Researcher: The target is regulatory protein GemA, with this sequence: MMKMNKLSSGQIKKIYASAKELQLDNDLLHTFIFNIVGREHISELTSYEANQVIDELEYKKTGVRKQPYRSNMATDDQIYKIHALERELGWSDNPKRLKGFMRKYCKTDNEKWLTFDKASNLIEALKKVIAREERKVAAQN

The starting minibinder is: DIDEEIEEYIKKFIRNLKFILEYSEKVLKRVKEDENPEENREEYERQIRFIKSTAEDAILILELIKEKIKEREEEQ

Folding the sequences together gives this model.
């Protein structure tokens, strides 16, 4: 029997310590764990799943993630770039233009909920719009 | 299966809302029963931030649900 990835007593103690600090009773802690990893009982957690629970509890304590939902959320640099491209296109005077473009291309108009992949695709789409406008101007001259 | 993905996101959304309801009720009870709530302000603020961040997570799940539904419609 392999012994790797087994839940440790240190991980269990950390989970309960964090729950106590947040004043989560056992019912709420159980619900929280289920929401994150889909396990009904702490004893069923793998070592990996326990670390996910620990990291999420730390986020709830501090309001700061070690990394944003790493594969899922737009970075601050991506958000900055989106608005720089918005300004370059001359769309800043009508915020509905970017919001409409986001709804069509990303299926959301709220930057806070923009995923990393959607933000990357949006940046490339905005660059393509800029390139088309530049070709139109060059062709006129 | 895209229908199964949508159903799982809906379940997760509902569970986050139920968590908020239960936890917020308990926080309110703690504040009402506290003889000196100003001495525990930092703890209550942390608990309210927890509620807020969980609501933000639920909103993200809802946006992902909307995205998946639109993808399904475009395939038709």

Modeller: All structures and binding effects discussed here are computed predictions, not experimental findings.

Researcher: Does D57E in the binder reduce binding to the target?

Modeller: No, it is predicted to increase it, so E57 enters the parent sequence. D57, on the binder's second helix, forms salt bridges with target K60 and R65 beside the like charge of target E56. Glutamate stays near E56 and keeps only the K60 bridge, which does not explain the gain. A new hydrogen bond from binder N16 to target N35 may contribute.

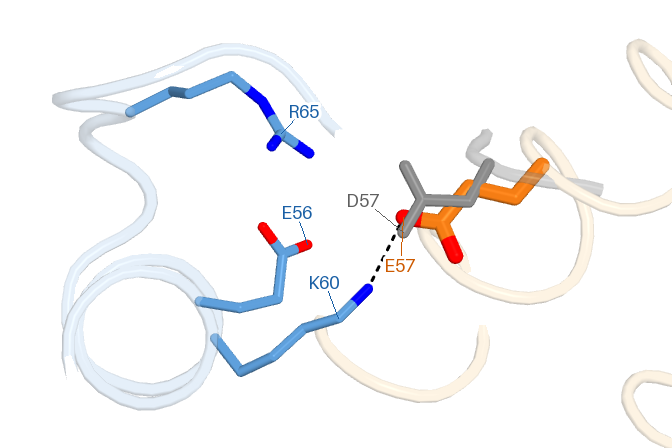
D57E beside target E56, K60 and R65, with the old side chain gray, the new one orange and target residues blue. Dashes in these pictures mark polar contacts in a single prediction; the text goes by what most predictions agree on, which may be fewer bonds.

Researcher: Does the R15F variant enhance binding?

Modeller: No, it reduces predicted binding, and R15 stays. This first-helix arginine rests against target F34 and hydrogen-bonds to target N35. Phenylalanine preserves the packing, but its ring has no donor for that bond, which probably accounts for the loss.

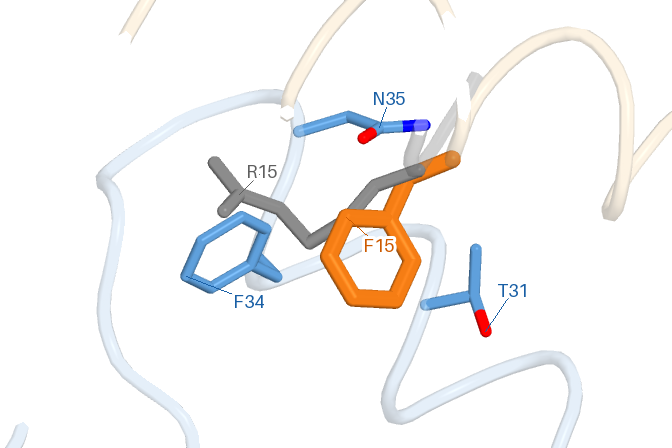
R15F with target T31, F34 and N35.

Researcher: Verdict on F19T+R30Y+S53Q?

Modeller: Strongly detrimental in the prediction, and not kept. In the parent sequence, F19 lies against target L24, L28, T31 and F32, while R30 and S53 hydrogen-bond to target Q23 and K60, respectively. The variant has no reliable bound arrangement. Losing a large ring from a mostly nonpolar patch is a plausible cause, but the replacements cannot be separated.

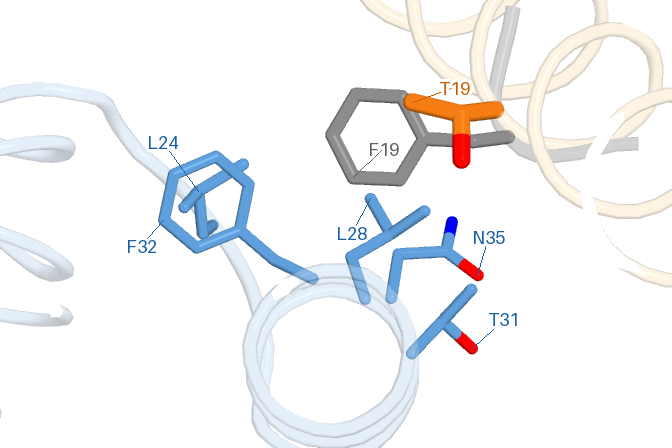
F19T laid onto the earlier pose, with target L24, L28, T31, F32 and N35.

Researcher: Would N16Y make the binder better?

Modeller: Probably, yes; predicted binding improves, and Y16 is carried forward. The first-helix asparagine hydrogen-bonds to target N35, whereas tyrosine bonds to that residue's backbone and also packs against it. The binder shifts, bringing its S53 against target Y59 and its T54 into a hydrogen bond with target K60. Both the ring's added surface and the new seating may help.

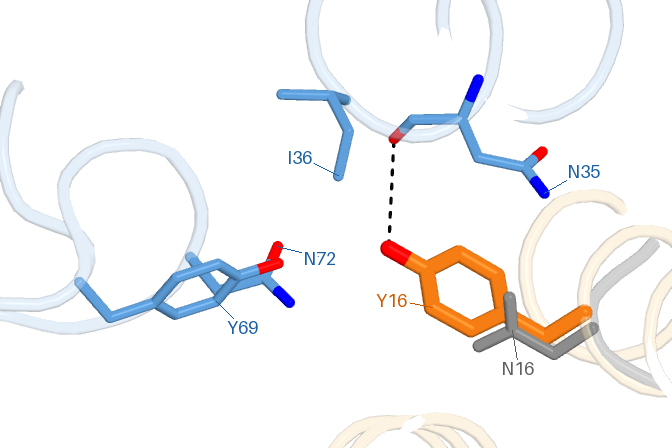
N16Y near target N35 and I36, with the old binder laid onto the new pose.

Researcher: Is R15G expected to increase affinity for the target?

Modeller: No; little change is expected, so the parent sequence stands. Glycine gives up the packing against target F34 but still bonds to target N35 through its own backbone. Binder K12 gains a bond to the N35 backbone, while binder T54 loses its bond to target K60. Alongside R15F, this suggests that bonding to N35 matters more than arginine itself.

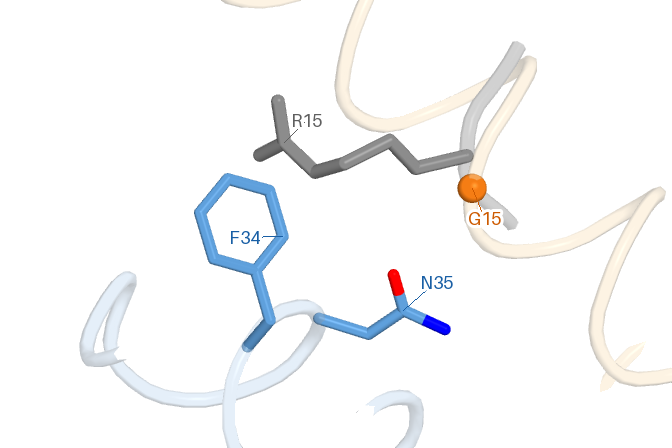
R15G with target F34 and N35.

Researcher: Does E5K reduce binding?

Modeller: Yes, predicted binding falls sharply, and E5 stays. This glutamate, early in the first helix, forms a salt bridge with target K118. With lysine, the binder cannot be placed confidently. Reversing the charge plausibly turns an attraction into a repulsion.

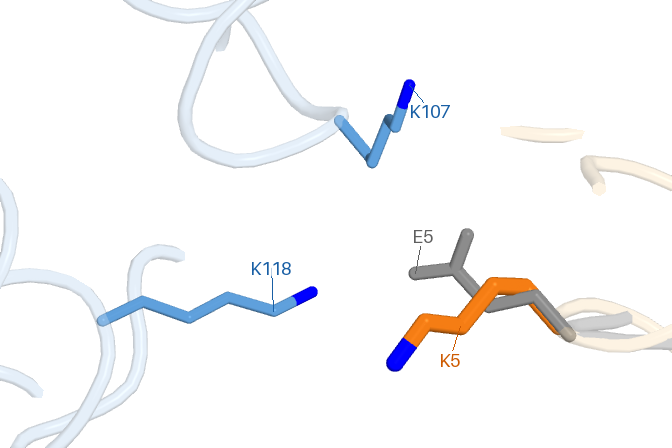
E5K laid onto the earlier pose, with target K107 and K118.

Researcher: Does the L60M variant enhance binding?

Modeller: No, modelled binding is essentially unaltered, and L60 remains. This second-helix leucine has no consistent target contact in the parent sequence. Flexible methionine reaches target W113 as the pose shifts, but the added packing brings no evident benefit.

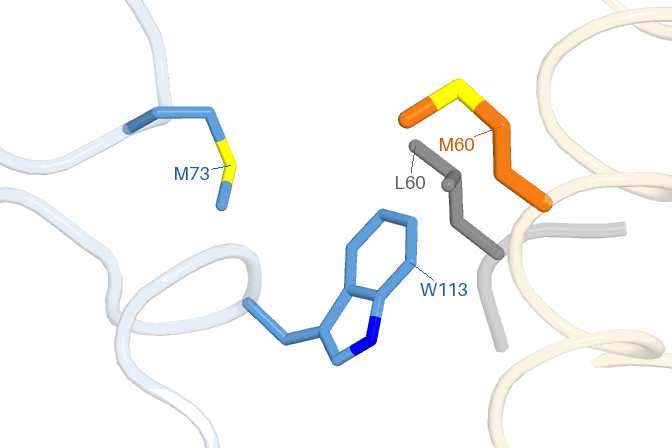
L60M with target M73 and W113.

Researcher: Verdict on F50I?

Modeller: Highly detrimental to predicted binding, so F50 stays. Its ring projects from the second helix against target L22, L24, F32 and K60, and the isoleucine variant finds no dependable pose. A shorter, branched side chain probably cannot span this patch, even though it is hydrophobic.

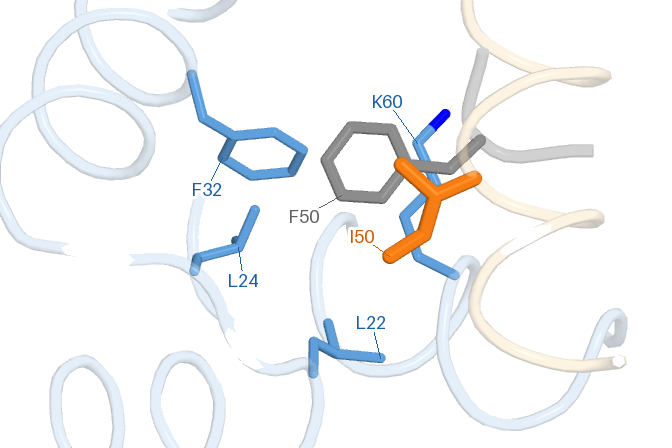
F50I with target L22, L24, F32 and K60.

Researcher: Would R30L+Q47G+E63F make the binder better?

Modeller: Probably not; it looks worse in the prediction and is dropped. Binder L30 still touches target Q23 but lacks arginine's hydrogen bond to its backbone. On the second helix, Q47 grazes target L22 and Q23, and E63 grazes target W113; neither replacement holds a contact. The lost bond could matter, as could glycine's tendency to loosen helices, but neither is isolated.

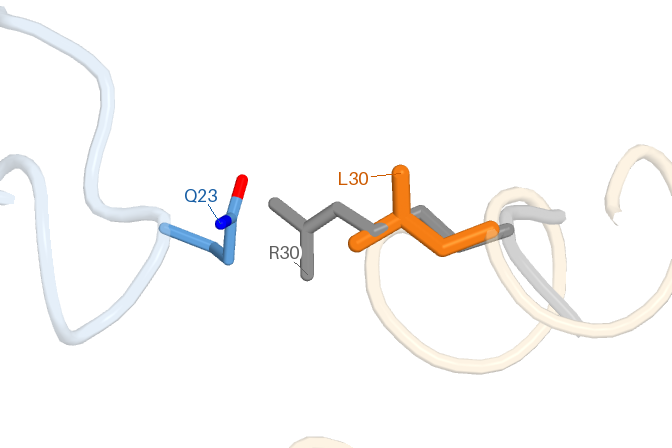
R30L near target Q23, with the old binder laid onto the new pose.

Researcher: Is E5D+Y16H+F19I expected to increase affinity?

Modeller: No; a decrease is expected, and the parent sequence stands. The shorter D5 loses the bridge to target K118, while H16 still packs and bonds with target N35. I19 touches only target T31, giving up L24, L28 and F32. Binder K12 and R15 gain some packing nearby, apparently too little to compensate, though no single replacement can be blamed.

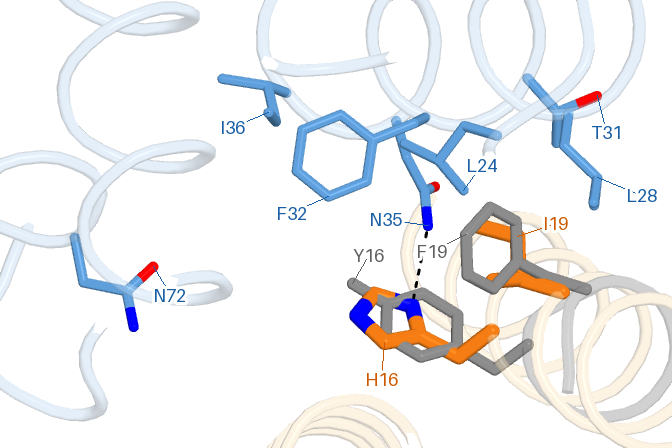
F19I and Y16H with target L24, L28, T31, F32 and N35.

Researcher: Does E57D reduce binding?

Modeller: Yes, it reduces computed binding, so E57 stays. In this background either acid bridges to target K60 and R65 near E56, although with aspartate binder Y23 loses its packing against target L28. Glutamate is thus favored in both directions of the swap. Its extra reach may give better geometry, but its own contacts do not show why.

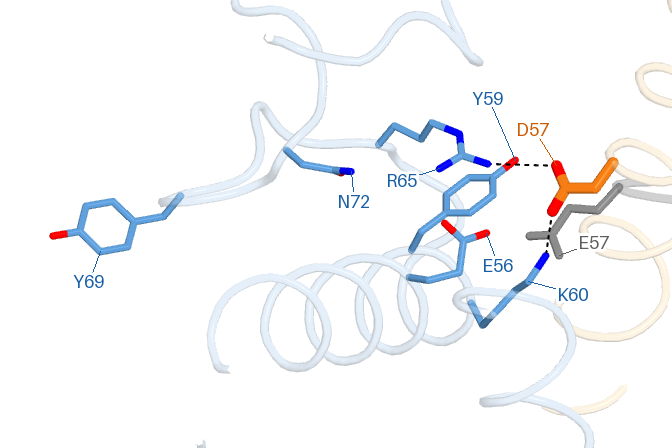
E57D with target E56, Y59, K60 and R65.

Researcher: Does the K12L+R15S variant enhance binding?

Modeller: Yes, it enhances predicted binding, and both replacements join the parent sequence. On the first helix, K12 only brushes target N35, whereas leucine packs against target F34 and N35. Serine preserves arginine's F34 contact and N35 hydrogen bond. Binder S53 and T54 lose their contacts with target Y59 and K60, respectively. The added nonpolar packing may outweigh that, but the credit belongs to the pair.

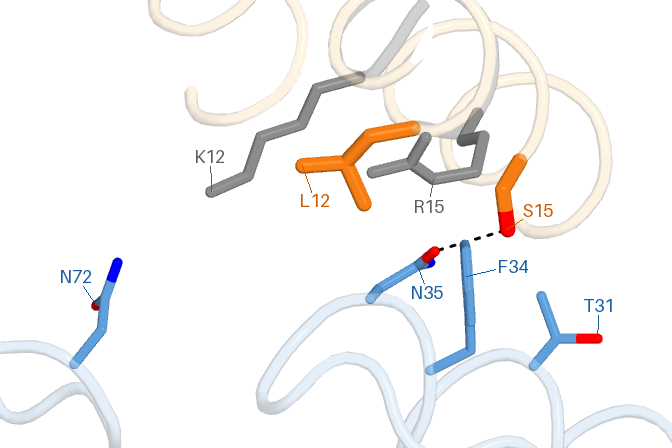
K12L and R15S with target T31, F34 and N35.

Researcher: Verdict on F50L?

Modeller: Severely detrimental, as modelled, and not kept. Leucine retains contact with target K60 but loses L22, L24 and F32. The pose shifts, and binder E57 loses its bridge to target R65. As with isoleucine, an aliphatic side chain seems a poor substitute for the broad ring.

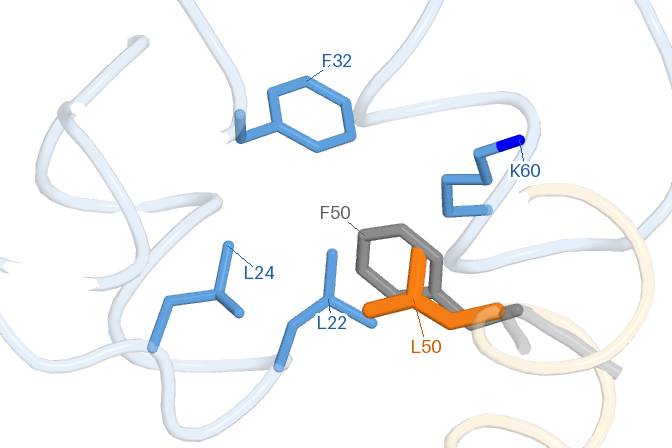
F50L with target L22, L24, F32 and K60.

Researcher: Would F19R make the binder better?

Modeller: Probably not; it looks far worse, with no trustworthy predicted pose, so F19 stays. Arginine would bring a charge to where the ring meets target L24, L28, T31 and F32. That largely hydrophobic surface probably offers little compensation for stripping water from it.

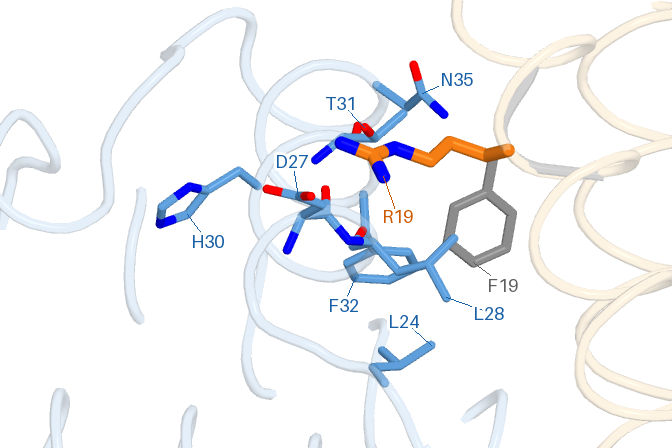
F19R laid onto the earlier pose, with target L24, L28, T31 and F32.

Researcher: Is E22D+I59E+E75M expected to increase affinity?

Modeller: Yes, an increase is expected, and all three are carried forward. Binder position 22, on the first helix, only skims target L28 with either acid. Positions 59 and 75, on the second, make no lasting target contact before or after. Elsewhere, binder I61 gains packing against target W113, while binder L12 loses target F34. These contacts do not clearly explain the gain or single out a replacement.

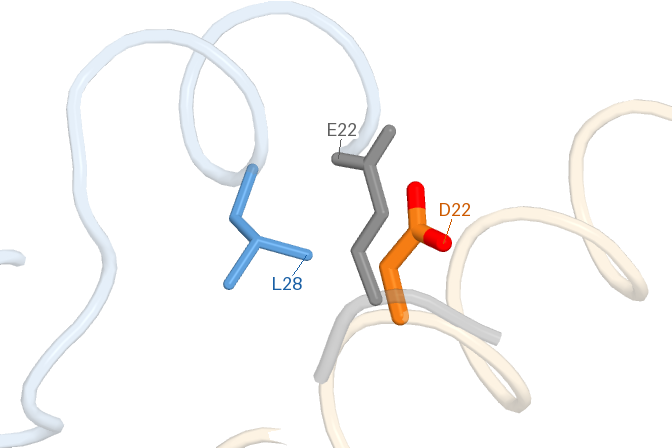
E22D with target L28.

Researcher: Does R30H+E43Q reduce binding?

Modeller: No, predicted binding holds, though the parent sequence is retained. H30 loses arginine's contact with target Q23, and second-helix Q43 packs against Q23 where glutamate hydrogen-bonds to it. As the pose shifts, binder L12 regains target F34 and binder Y16 regains its bond to the target N35 backbone, but binder R46 loses a salt bridge to target E21. Gains and losses appear to cancel.

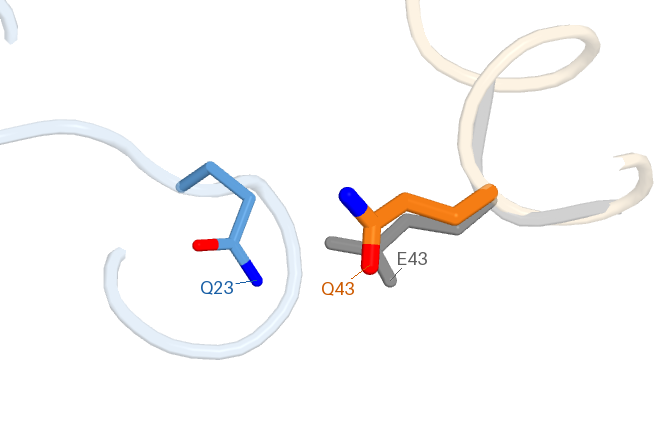
E43Q near target Q23, with the old binder laid onto the new pose.

Researcher: Verdict on E5Q+F50L+E57D?

Modeller: Very detrimental in the prediction, and discarded. Q5 loses a faint contact with target K107, L50 keeps target L22 and K60 but loses L24 and F32, and D57 loses the bridge to target R65. Binder R46 also lets go of target E21, though some contacts form elsewhere. F50L alone causes a large predicted loss, making it the likeliest main cause.

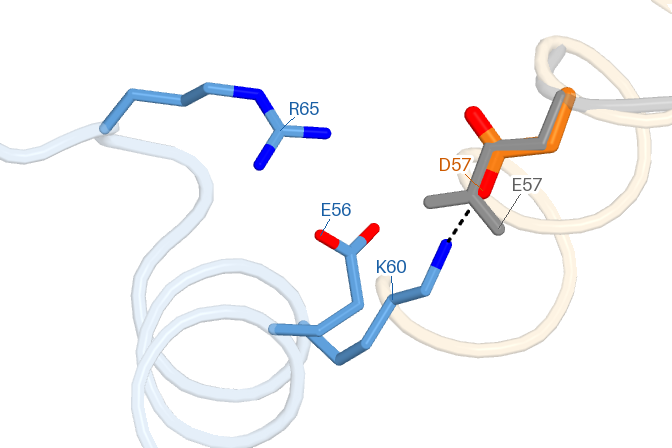
E57D near target E56, K60 and R65, with the old binder laid onto the new pose.

Researcher: Would Y16W make the binder better?

Modeller: Probably not; modelled binding looks worse, and Y16 stays. Tyrosine packs against target N35, and tryptophan extends that to F32 and I36. Despite this and other added packing, binder S15 loses target F34, and binder R46 loses its bridge to target E21 and its contact with target K61. The bulkier ring may gain local contact at the expense of the wider fit.

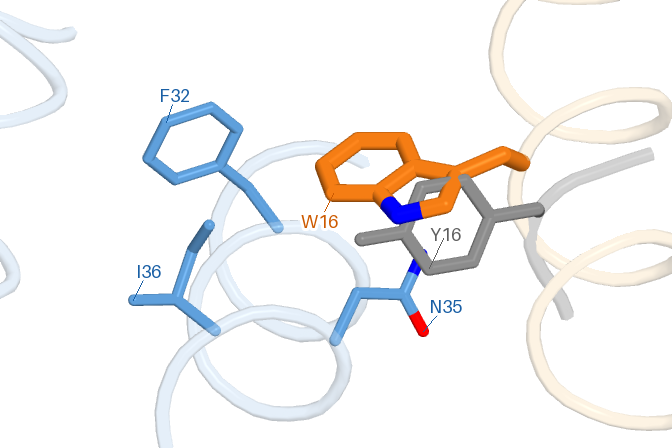
Y16W with target F32, N35 and I36.

Researcher: Is F19A expected to increase affinity?

Modeller: No; a large decrease is expected, with no convincing bound pose, and F19 is retained. A methyl group is unlikely to cover target L24, L28, T31 and F32 as the ring does. Since alanine adds no charge, losing the ring appears damaging in itself.

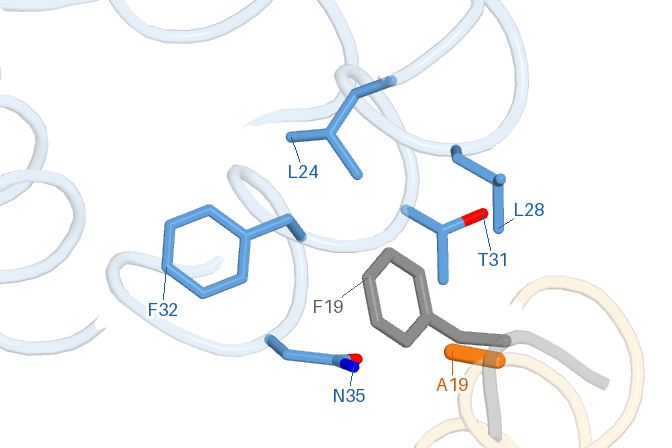
F19A with target L24, L28, T31, F32 and N35.

Researcher: Which design is best overall?

Modeller: The one carrying K12L+R15S+N16Y+E22D+D57E+I59E+E75M. It is predicted to bind far better than the start, with a confidently modelled interface. Its sequence is: DIDEEIEEYIKLFISYLKFILDYSEKVLKRVKEDENPEENREEYERQIRFIKSTAEEAELILELIKEKIKEREEMQ

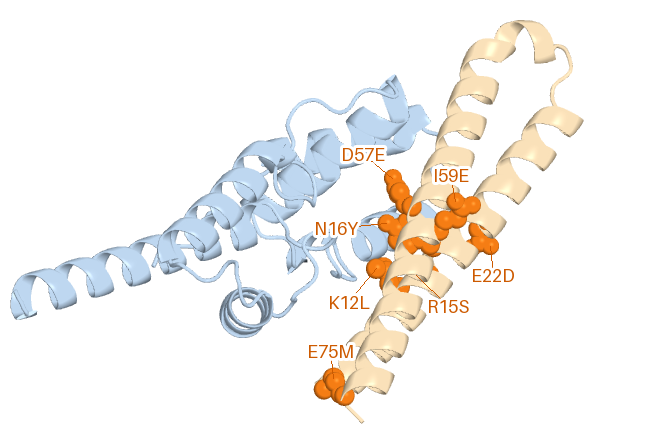
The final complex, with the target pale blue, the binder pale orange and side chains that differ from the start as orange spheres.

Researcher: What does this target want from a binder?

Modeller: Above all, the predictions favor phenylalanine at binder positions 19 and 50, together covering the hydrophobic surface of target L22, L24, L28 and F32. Every variant replacing either fares worse, even when the substitute is also hydrophobic.

Around target F34 and N35, they favor tyrosine at binder position 16 over asparagine or tryptophan, and L12 paired with S15, which preserves a hydrogen bond to N35. At binder position 57 they prefer glutamate to aspartate, facing target K60 and R65. Polar contacts complete the modelled interface, including salt bridges from binder K26, R46 and K68 to target D25, E21 and D109, respectively, though no variant replaces those residues.

The predictions argue against smaller or charged side chains at binder position 19, leucine or isoleucine at 50, lysine at 5, and phenylalanine at 15. Extra packing alone is a poor guide, since methionine at 60 and tryptophan at 16 each touch more of the target without improving predicted binding.